A protein surface made of small side chains, exposed backbone and scattered charges poses a chemical problem: a binder must bury enough of it to hold on, while replacing the hydrogen bonds that water made there. The site considered here, a helical stretch with adjoining strands and loops, belongs to a DUF2187 domain-containing protein from Lacticaseibacillus. The binder was a nanobody, numbered sequentially rather than by an antibody scheme. All structures and binding effects described here were computed, and none was measured.

Target sequence: MAKITVQPGDVLTAKVHEDMKKQFKGKVMKNYEHAAMLEITEFDAATDGPNIPELNGRIVVSLKNVRAVNGKRVAKGDEVVPVPTEEPETPMRKRA

Starting nanobody: EVQLVESGGGLVQAGGSLRLSCVASGITLSIYATAWYRQPPGNERDWVATIQRGTPHYADSVKGRFTVSRDNAKNTLYLQMNSLEPEDTATYYCWDLGGRIWGQGTLVTVSS

In silico complex, binder last:
């Protein structure tokens, strides 16, 4: 069992339950505690091509749905986590 | 200012051909994906063809009749449409992944 870190700039392979029917690749734009925002870079054009404009080319995926990081497969039992800088922004005061 | 402008639409008889162009300005067309969609009158938008990293992909309904291509020097995406059928009647739009924008569309009408 290994912990695999992800950070902005990494290319993830993901399979999600909604919005994309096939496995796809995206480049990490922003980490969250349990998810990453991806800019989609590769996808099954025949199946998911119609979906890309509706998603505006971007998708937030749970790190549990990541199948590979920079081409290295995530093995069963491995955990995908963001790099240790878990607070990329301090929350500001909420607007009145 | 970033925009996509489609052209080349018009009225054509069944069996005819048209070549559509989509010229991008303010951005360079994406290496990831640039695509053609169409919206038939009174219907939802359908996917037609995509160039993804230089590789063309087509909807089943247009395979063998349509060819998507791009000219990087002219920053232009093309759709060569051959053997046109009345069912191809639609407003054709281009969409670019990098710019994440639509063009305004060009109308293609195929008469029998």
């Amino acid at each position: 069992m290994a912990k695999i870190t992800v950070q902005p700039g990494d290319v993830l392979t993901a399979k999600v339950h909604e919005d994309m029917k096939k496995q796809f690749k995206g480049k990490v734009m922003k980490n969250y505690e349990h998810a990453a925002m991806l800019e989609i870079t590769e996808f099954d054009a025949a199946t998911d091509g119609p979906n890309i404009p509706e998603l505006n080319g971007r998708i937030v995926v749970s790190l549990k749905n990541v199948r590979a990081v920079n081409g290295k497969r995530v093995a069963k039992g491995d955990e995908v986590v963001p790099v240790p800088t878990e607070e990329p922004e301090t929350p500001m005061r909420k607007r009145a | 200012e970033v925009q996509l402008v489609e052209s080349g639409g018009g009225l054509v008889q069944a069996g005819g051909s048209l070549r559509l162009s989509c010229v991008a300005s303010g951005i360079t067309l994406s290496i990831y994906a640039t695509a053609w969609y169409r919206q038939p009158p009174g219907n939802e938008r359908d996917w037609v063809a995509t160039i993804q990293r230089g590789t063309p992909h087509y909807a089943d309904s247009v395979k063998g009749r349509f060819t998507v291509s791009r000219d990087n020097a002219k920053n232009t995406l093309y759709l060569q449409m051959n053997s046109l059928e009345p069912e191809d009647t639609a407003t054709y739009y281009c969409w670019d992944l990098g710019g994440r924008i639509w063009g305004q569309g060009t109308l293609v009408t195929v008469s029998s």

Each mutant was compared with the parent sequence, meaning the best design up to that point. Mutations always refer to the nanobody.

The first mutant combined Y32R in CDR1 with L97F in CDR3. Y32 had rested against target T41, while L97 only grazed target I40, F43, I52 and G57. Predicted affinity decreased sharply. No reliable complex emerged, so the added charge and the added bulk could not be judged separately.

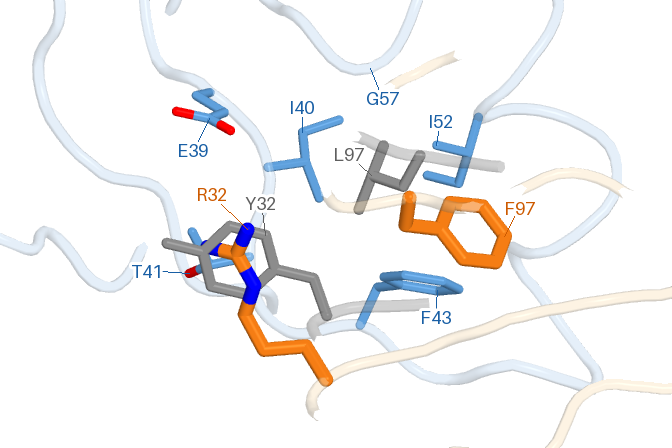
Y32R and L97F near target T41, F43 and I52, with old side chains gray, new ones orange and target residues blue. These views use one predicted model apiece and draw its polar contacts as dashes; some don't hold up in repeat predictions, and the text doesn't count them.

W95I replaced a CDR3 tryptophan that lay against I52 and P53 of the target helix. Computed binding fell steeply, and the nanobody had no dependable placement. Isoleucine is also hydrophobic, so the broad, flat indole ring was probably what this patch required.

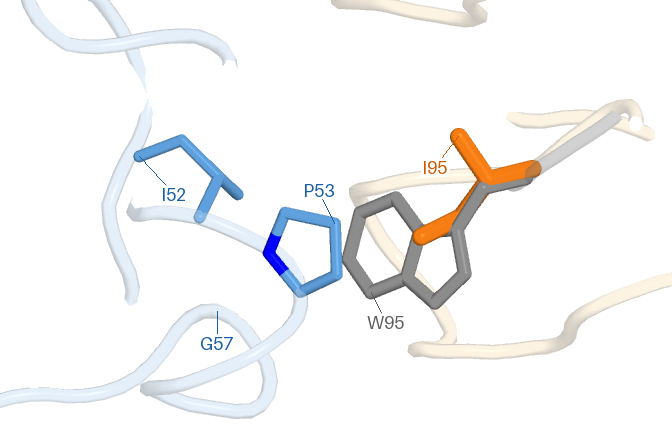
W95I, overlaid on the parent pose, with target I52, P53 and G57.

A33D and Q52E altered two residues touching target F43; Q52, in CDR2, also hydrogen-bonded to its backbone. Predicted binding was much weaker, with no trustworthy pose. Two new carboxylates beside a phenyl ring and the acidic target E42 were plausibly hard to accommodate.

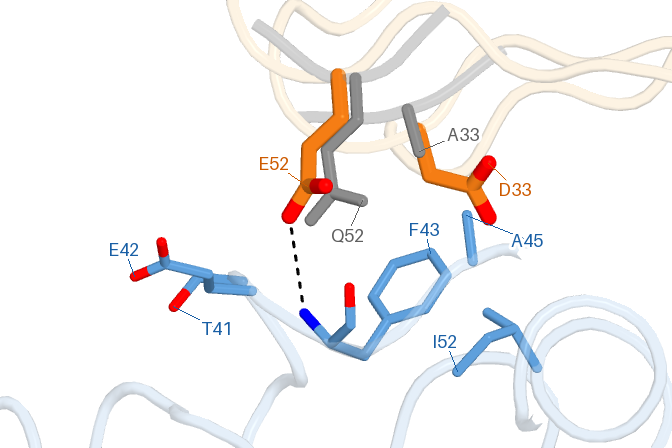
A33D and Q52E with target E42, F43 and A45.

In CDR2, H57T exchanged a histidine that contacted target A45. Predicted affinity increased, and this mutant became the parent sequence. Threonine touched both A45 and A46 of the target, while nanobody W47 and L97 gained contacts. A compact side chain may have let the helix sit closer.

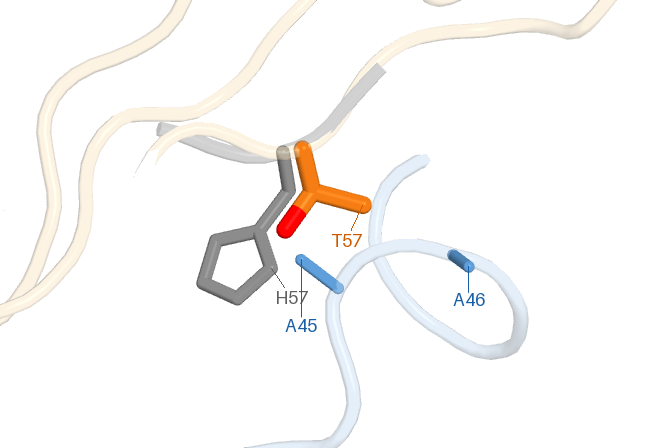
H57T with target A45 and A46.

Y32W and L97Y enlarged two residues that now both touched target T41, with L97 also meeting target F43. Computed binding went down greatly. The binding mode was left uncertain, and crowding by either ring was a possible cause.

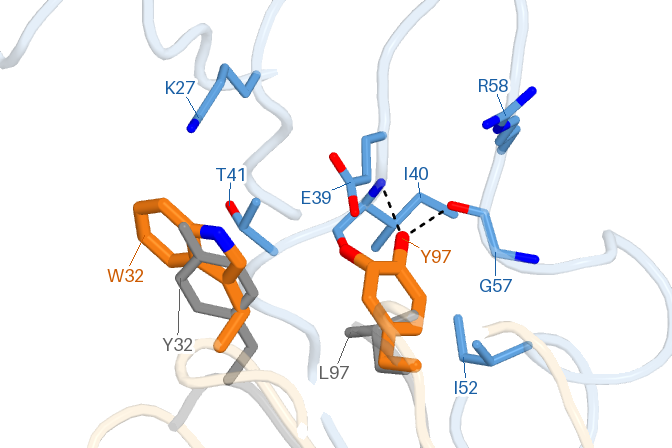
Y32W and L97Y with target I40, T41 and I52.

G54T added a side chain at a CDR2 position with no persistent target contact. Predicted binding was weaker. Threonine made no lasting contact either, and nanobody R100 regained a hydrogen bond to the backbone of target N56, so the contacts did not explain the loss.

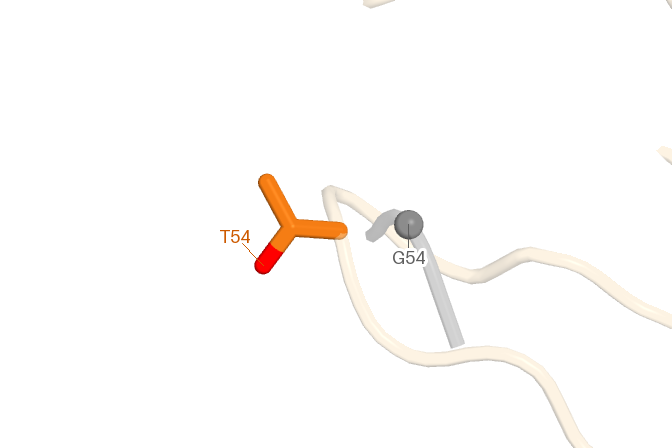
G54T, with no target residue near enough to be drawn.

T50G removed a CDR2 side chain touching target A45, and W95H shrank the ring then lying on target P53 and N56. A large decrease in predicted affinity followed, without a credible complex. Both mutations took away packing surface, and either could have been responsible.

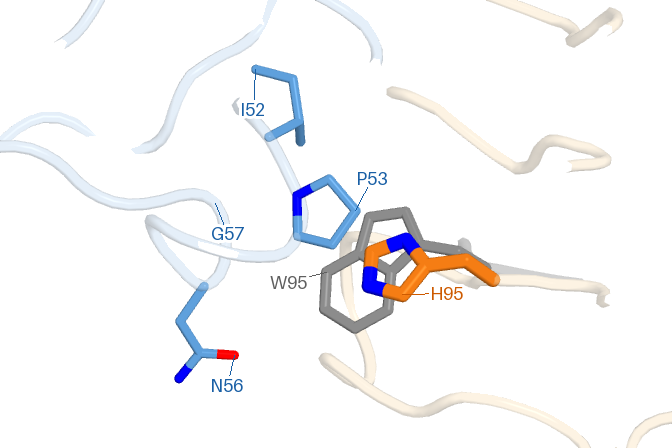
W95H with target I52, P53 and N56.

A33G and T50W changed neighboring small residues, which had touched target F43 and A45, respectively. Computed binding went up, and both mutations were carried forward. G33 made no steady contact, but W50 spread across target F43, A45, G49 and I52 and hydrogen-bonded to the G49 backbone. Framework residue Y37 gained a hydrogen bond to the backbone of target P50, although a few packing contacts elsewhere disappeared. The indole probably filled underused space, perhaps with room provided by the glycine.

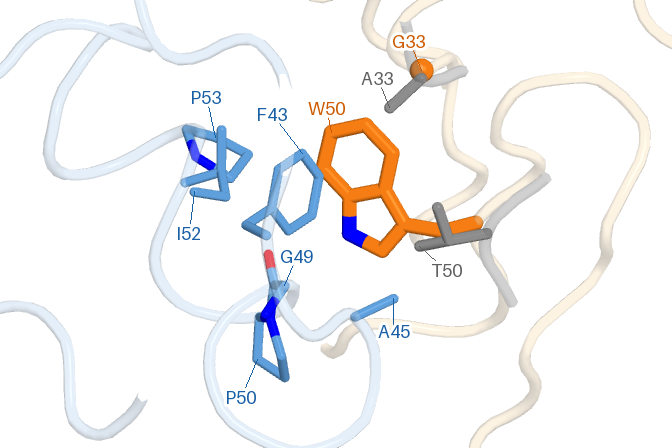
T50W and A33G with target F43, A45, G49 and I52.

R53Q removed a CDR2 salt bridge to target E42, while L97F enlarged the leucine, which again only brushed the target. Predicted binding was far weaker, and no pose could be trusted. An aromatic residue at 97 had now accompanied three large losses, suggesting limited room, though it was never tested alone.

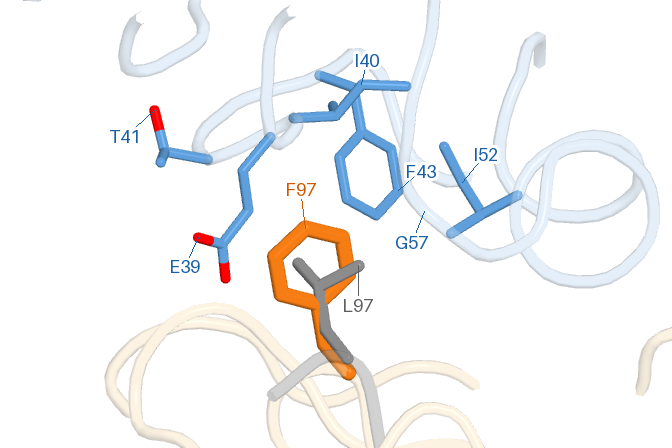
L97F with target I40, F43, I52 and G57.

Y32Q and W95Q put glutamine in place of the rings on target T41 and on target I52, P53 and N56. Predicted affinity dropped heavily. The model gave no convincing arrangement, consistent with a flexible amide being a poor substitute for the indole at 95.

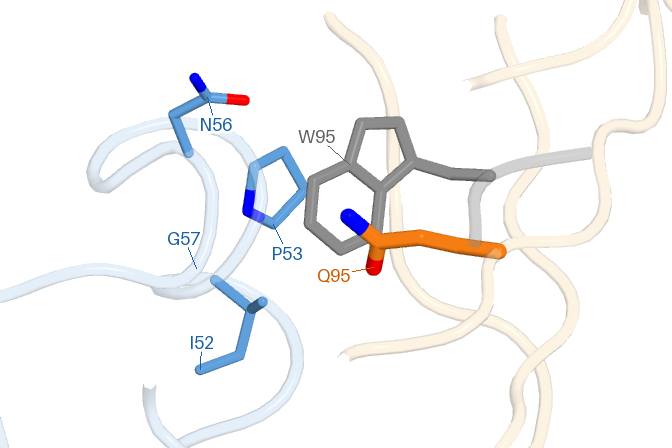
W95Q with target I52, P53 and N56.

Y32F deleted the hydroxyl of the tyrosine on target T41. It was paired with R100P in CDR3, where arginine touched target N56 and lay near the like-charged target R58. Computed binding went down markedly. Both new residues kept the packing contacts, but the bond from Y37 to target P50 vanished. Any relief of repulsion was apparently outweighed, perhaps because proline constrained the loop.

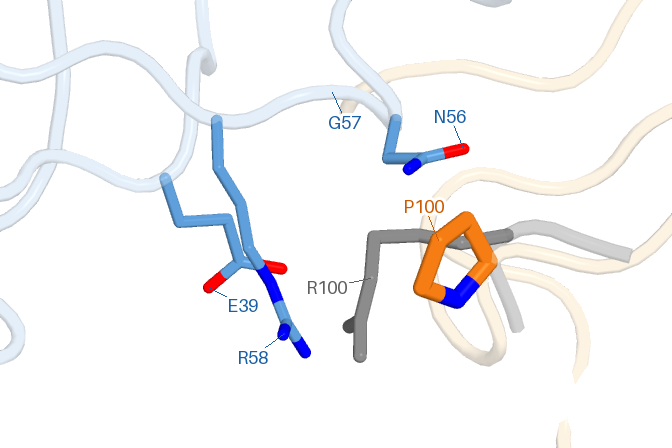
R100P with target E39, N56 and R58.

Q52N shortened the glutamine bonded to the backbone of target F43, and T57H restored histidine in place of the threonine on target A45 and A46. Predicted binding was much weaker. N52 lost the hydrogen bond and scarcely reached the target, H57 touched only A45, and Y37 lost its bond to target P50. Asparagine seemed too short, although the reversal at 57 probably contributed too.

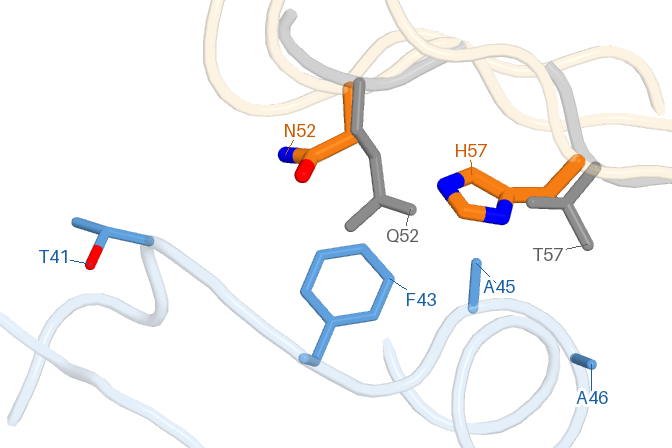
Q52N and T57H with target F43, A45 and A46.

W50T replaced the tryptophan spanning target F43, A45, G49 and I52, leaving G33 in place. Predicted affinity decreased greatly. Threonine reached only A45, and the hydrogen bonds from W50 to target G49 and from Y37 to target P50 were lost. This single reversal showed that the earlier gain depended on tryptophan, since glycine at 33 was not enough.

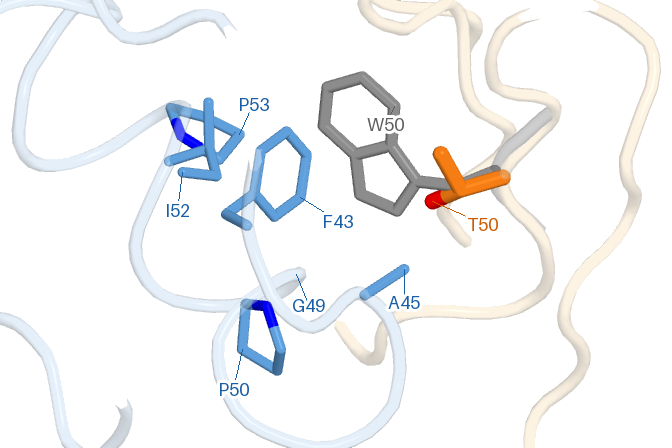
W50T with target F43, A45, G49 and I52.

Y32I and T57V placed branched hydrocarbons where tyrosine had met target T41 and threonine had met target A45 and A46. Computed binding fell a long way. All those contacts survived, so they did not explain the result, though a polar group may have mattered at either position.

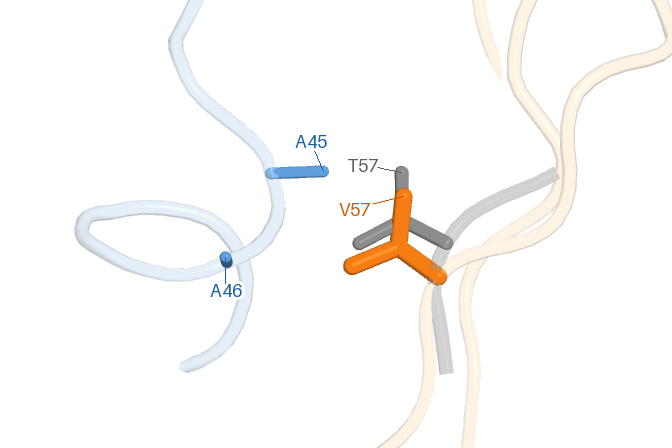
T57V with target A45 and A46.

W95M replaced the indole on target I52, P53 and N56, and G98K added a charge at a CDR3 position without steady contact. Predicted binding was far weaker, and the complex was poorly defined. Lysine may have contributed, but the result matched every other replacement of W95.

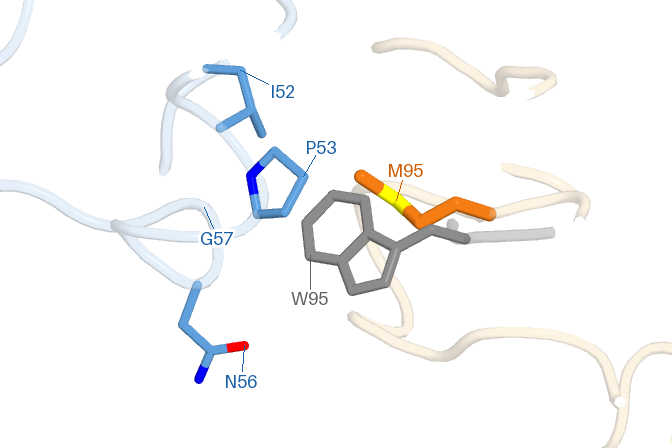
W95M with target I52, P53 and N56.

Y32H put a smaller ring where tyrosine lay on target T41, together with G54T at the noncontacting glycine. Predicted affinity increased, making this the new parent sequence. H32 kept the packing and added a hydrogen bond to the T41 backbone, whereas T54 still made no steady contact. Since G54T alone had been unfavorable in an earlier parent, histidine was the likelier source of the gain, though it was not isolated.

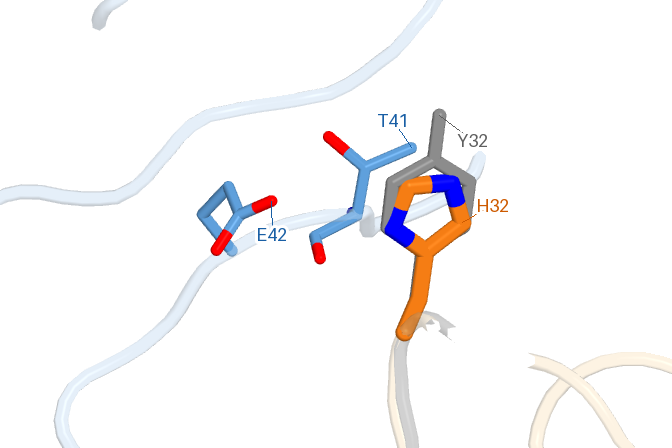
Y32H with target T41 and E42.

H32S and L97T shrank the histidine bonded to target T41 and the leucine skimming target I40, F43, I52 and G57. Computed binding went down substantially. Serine preserved both packing and hydrogen bond, but T97 grazed only I40 and I52, and Y37 lost hold of target P50. The bond from position 32 was therefore insufficient; the ring, the leucine's bulk or both probably mattered.

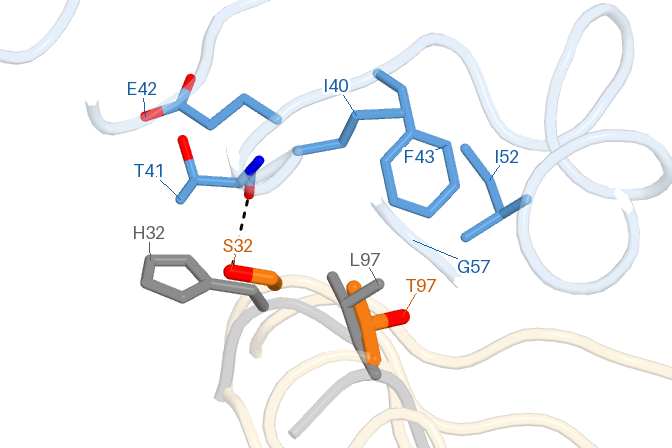
H32S and L97T with target I40, T41, F43 and I52.

I31P changed a CDR1 residue with no steady contact, and R53G removed the salt bridge to target E42. Predicted affinity was essentially unchanged, and the parent sequence was retained. Neither new residue engaged the target. Unless proline compensated, the salt bridge contributed little, which pointed further toward L97F as the problem in the earlier pairing with R53Q.

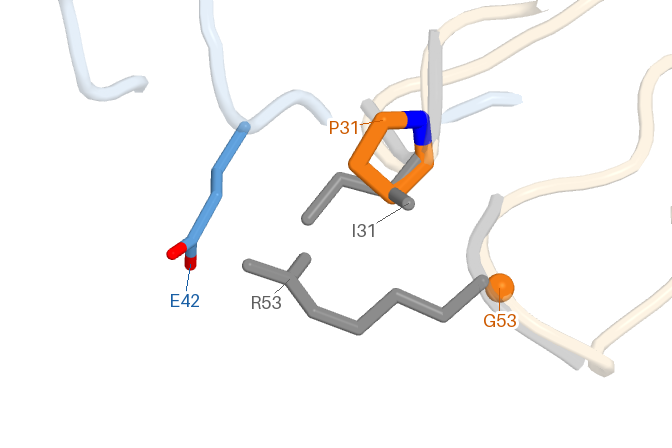
I31P and R53G with target E42.

The best design overall carried Y32H, A33G, T50W, G54T and H57T. Its predicted binding was far stronger than that of the starting nanobody, and its interface was modelled with confidence.

Final nanobody: EVQLVESGGGLVQAGGSLRLSCVASGITLSIHGTAWYRQPPGNERDWVAWIQRTTPTYADSVKGRFTVSRDNAKNTLYLQMNSLEPEDTATYYCWDLGGRIWGQGTLVTVSS

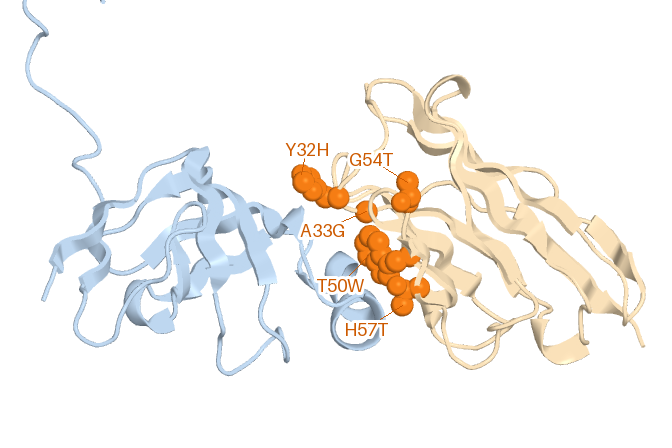
The final complex, with the target pale blue, the nanobody pale orange and side chains that differ from the start as orange spheres.

For this target, the predictions favored broad aromatic surfaces against the helix: W50 across target F43, A45, G49 and I52, and W95 over target I52, P53 and N56, supported by framework Y37, W47 and W102. They also favored hydrogen bonds to exposed target backbone, from H32 to T41, Q52 to F43, W50 to G49, Y37 to G49 and P50, and R100 to N56. Compact threonine at 57 suited the target's two alanines. The charged contacts were less clearly important: R53 appeared dispensable, while R100, which in the final design also formed a salt bridge with target E39, was never changed alone.

The clearest changes to avoid were smaller residues at 50 and 95. On the less certain evidence of paired mutations, the predictions also disfavored aromatic or smaller polar replacements for L97, acidic residues at 33 and 52, a shortened side chain at 52, and proline at 100.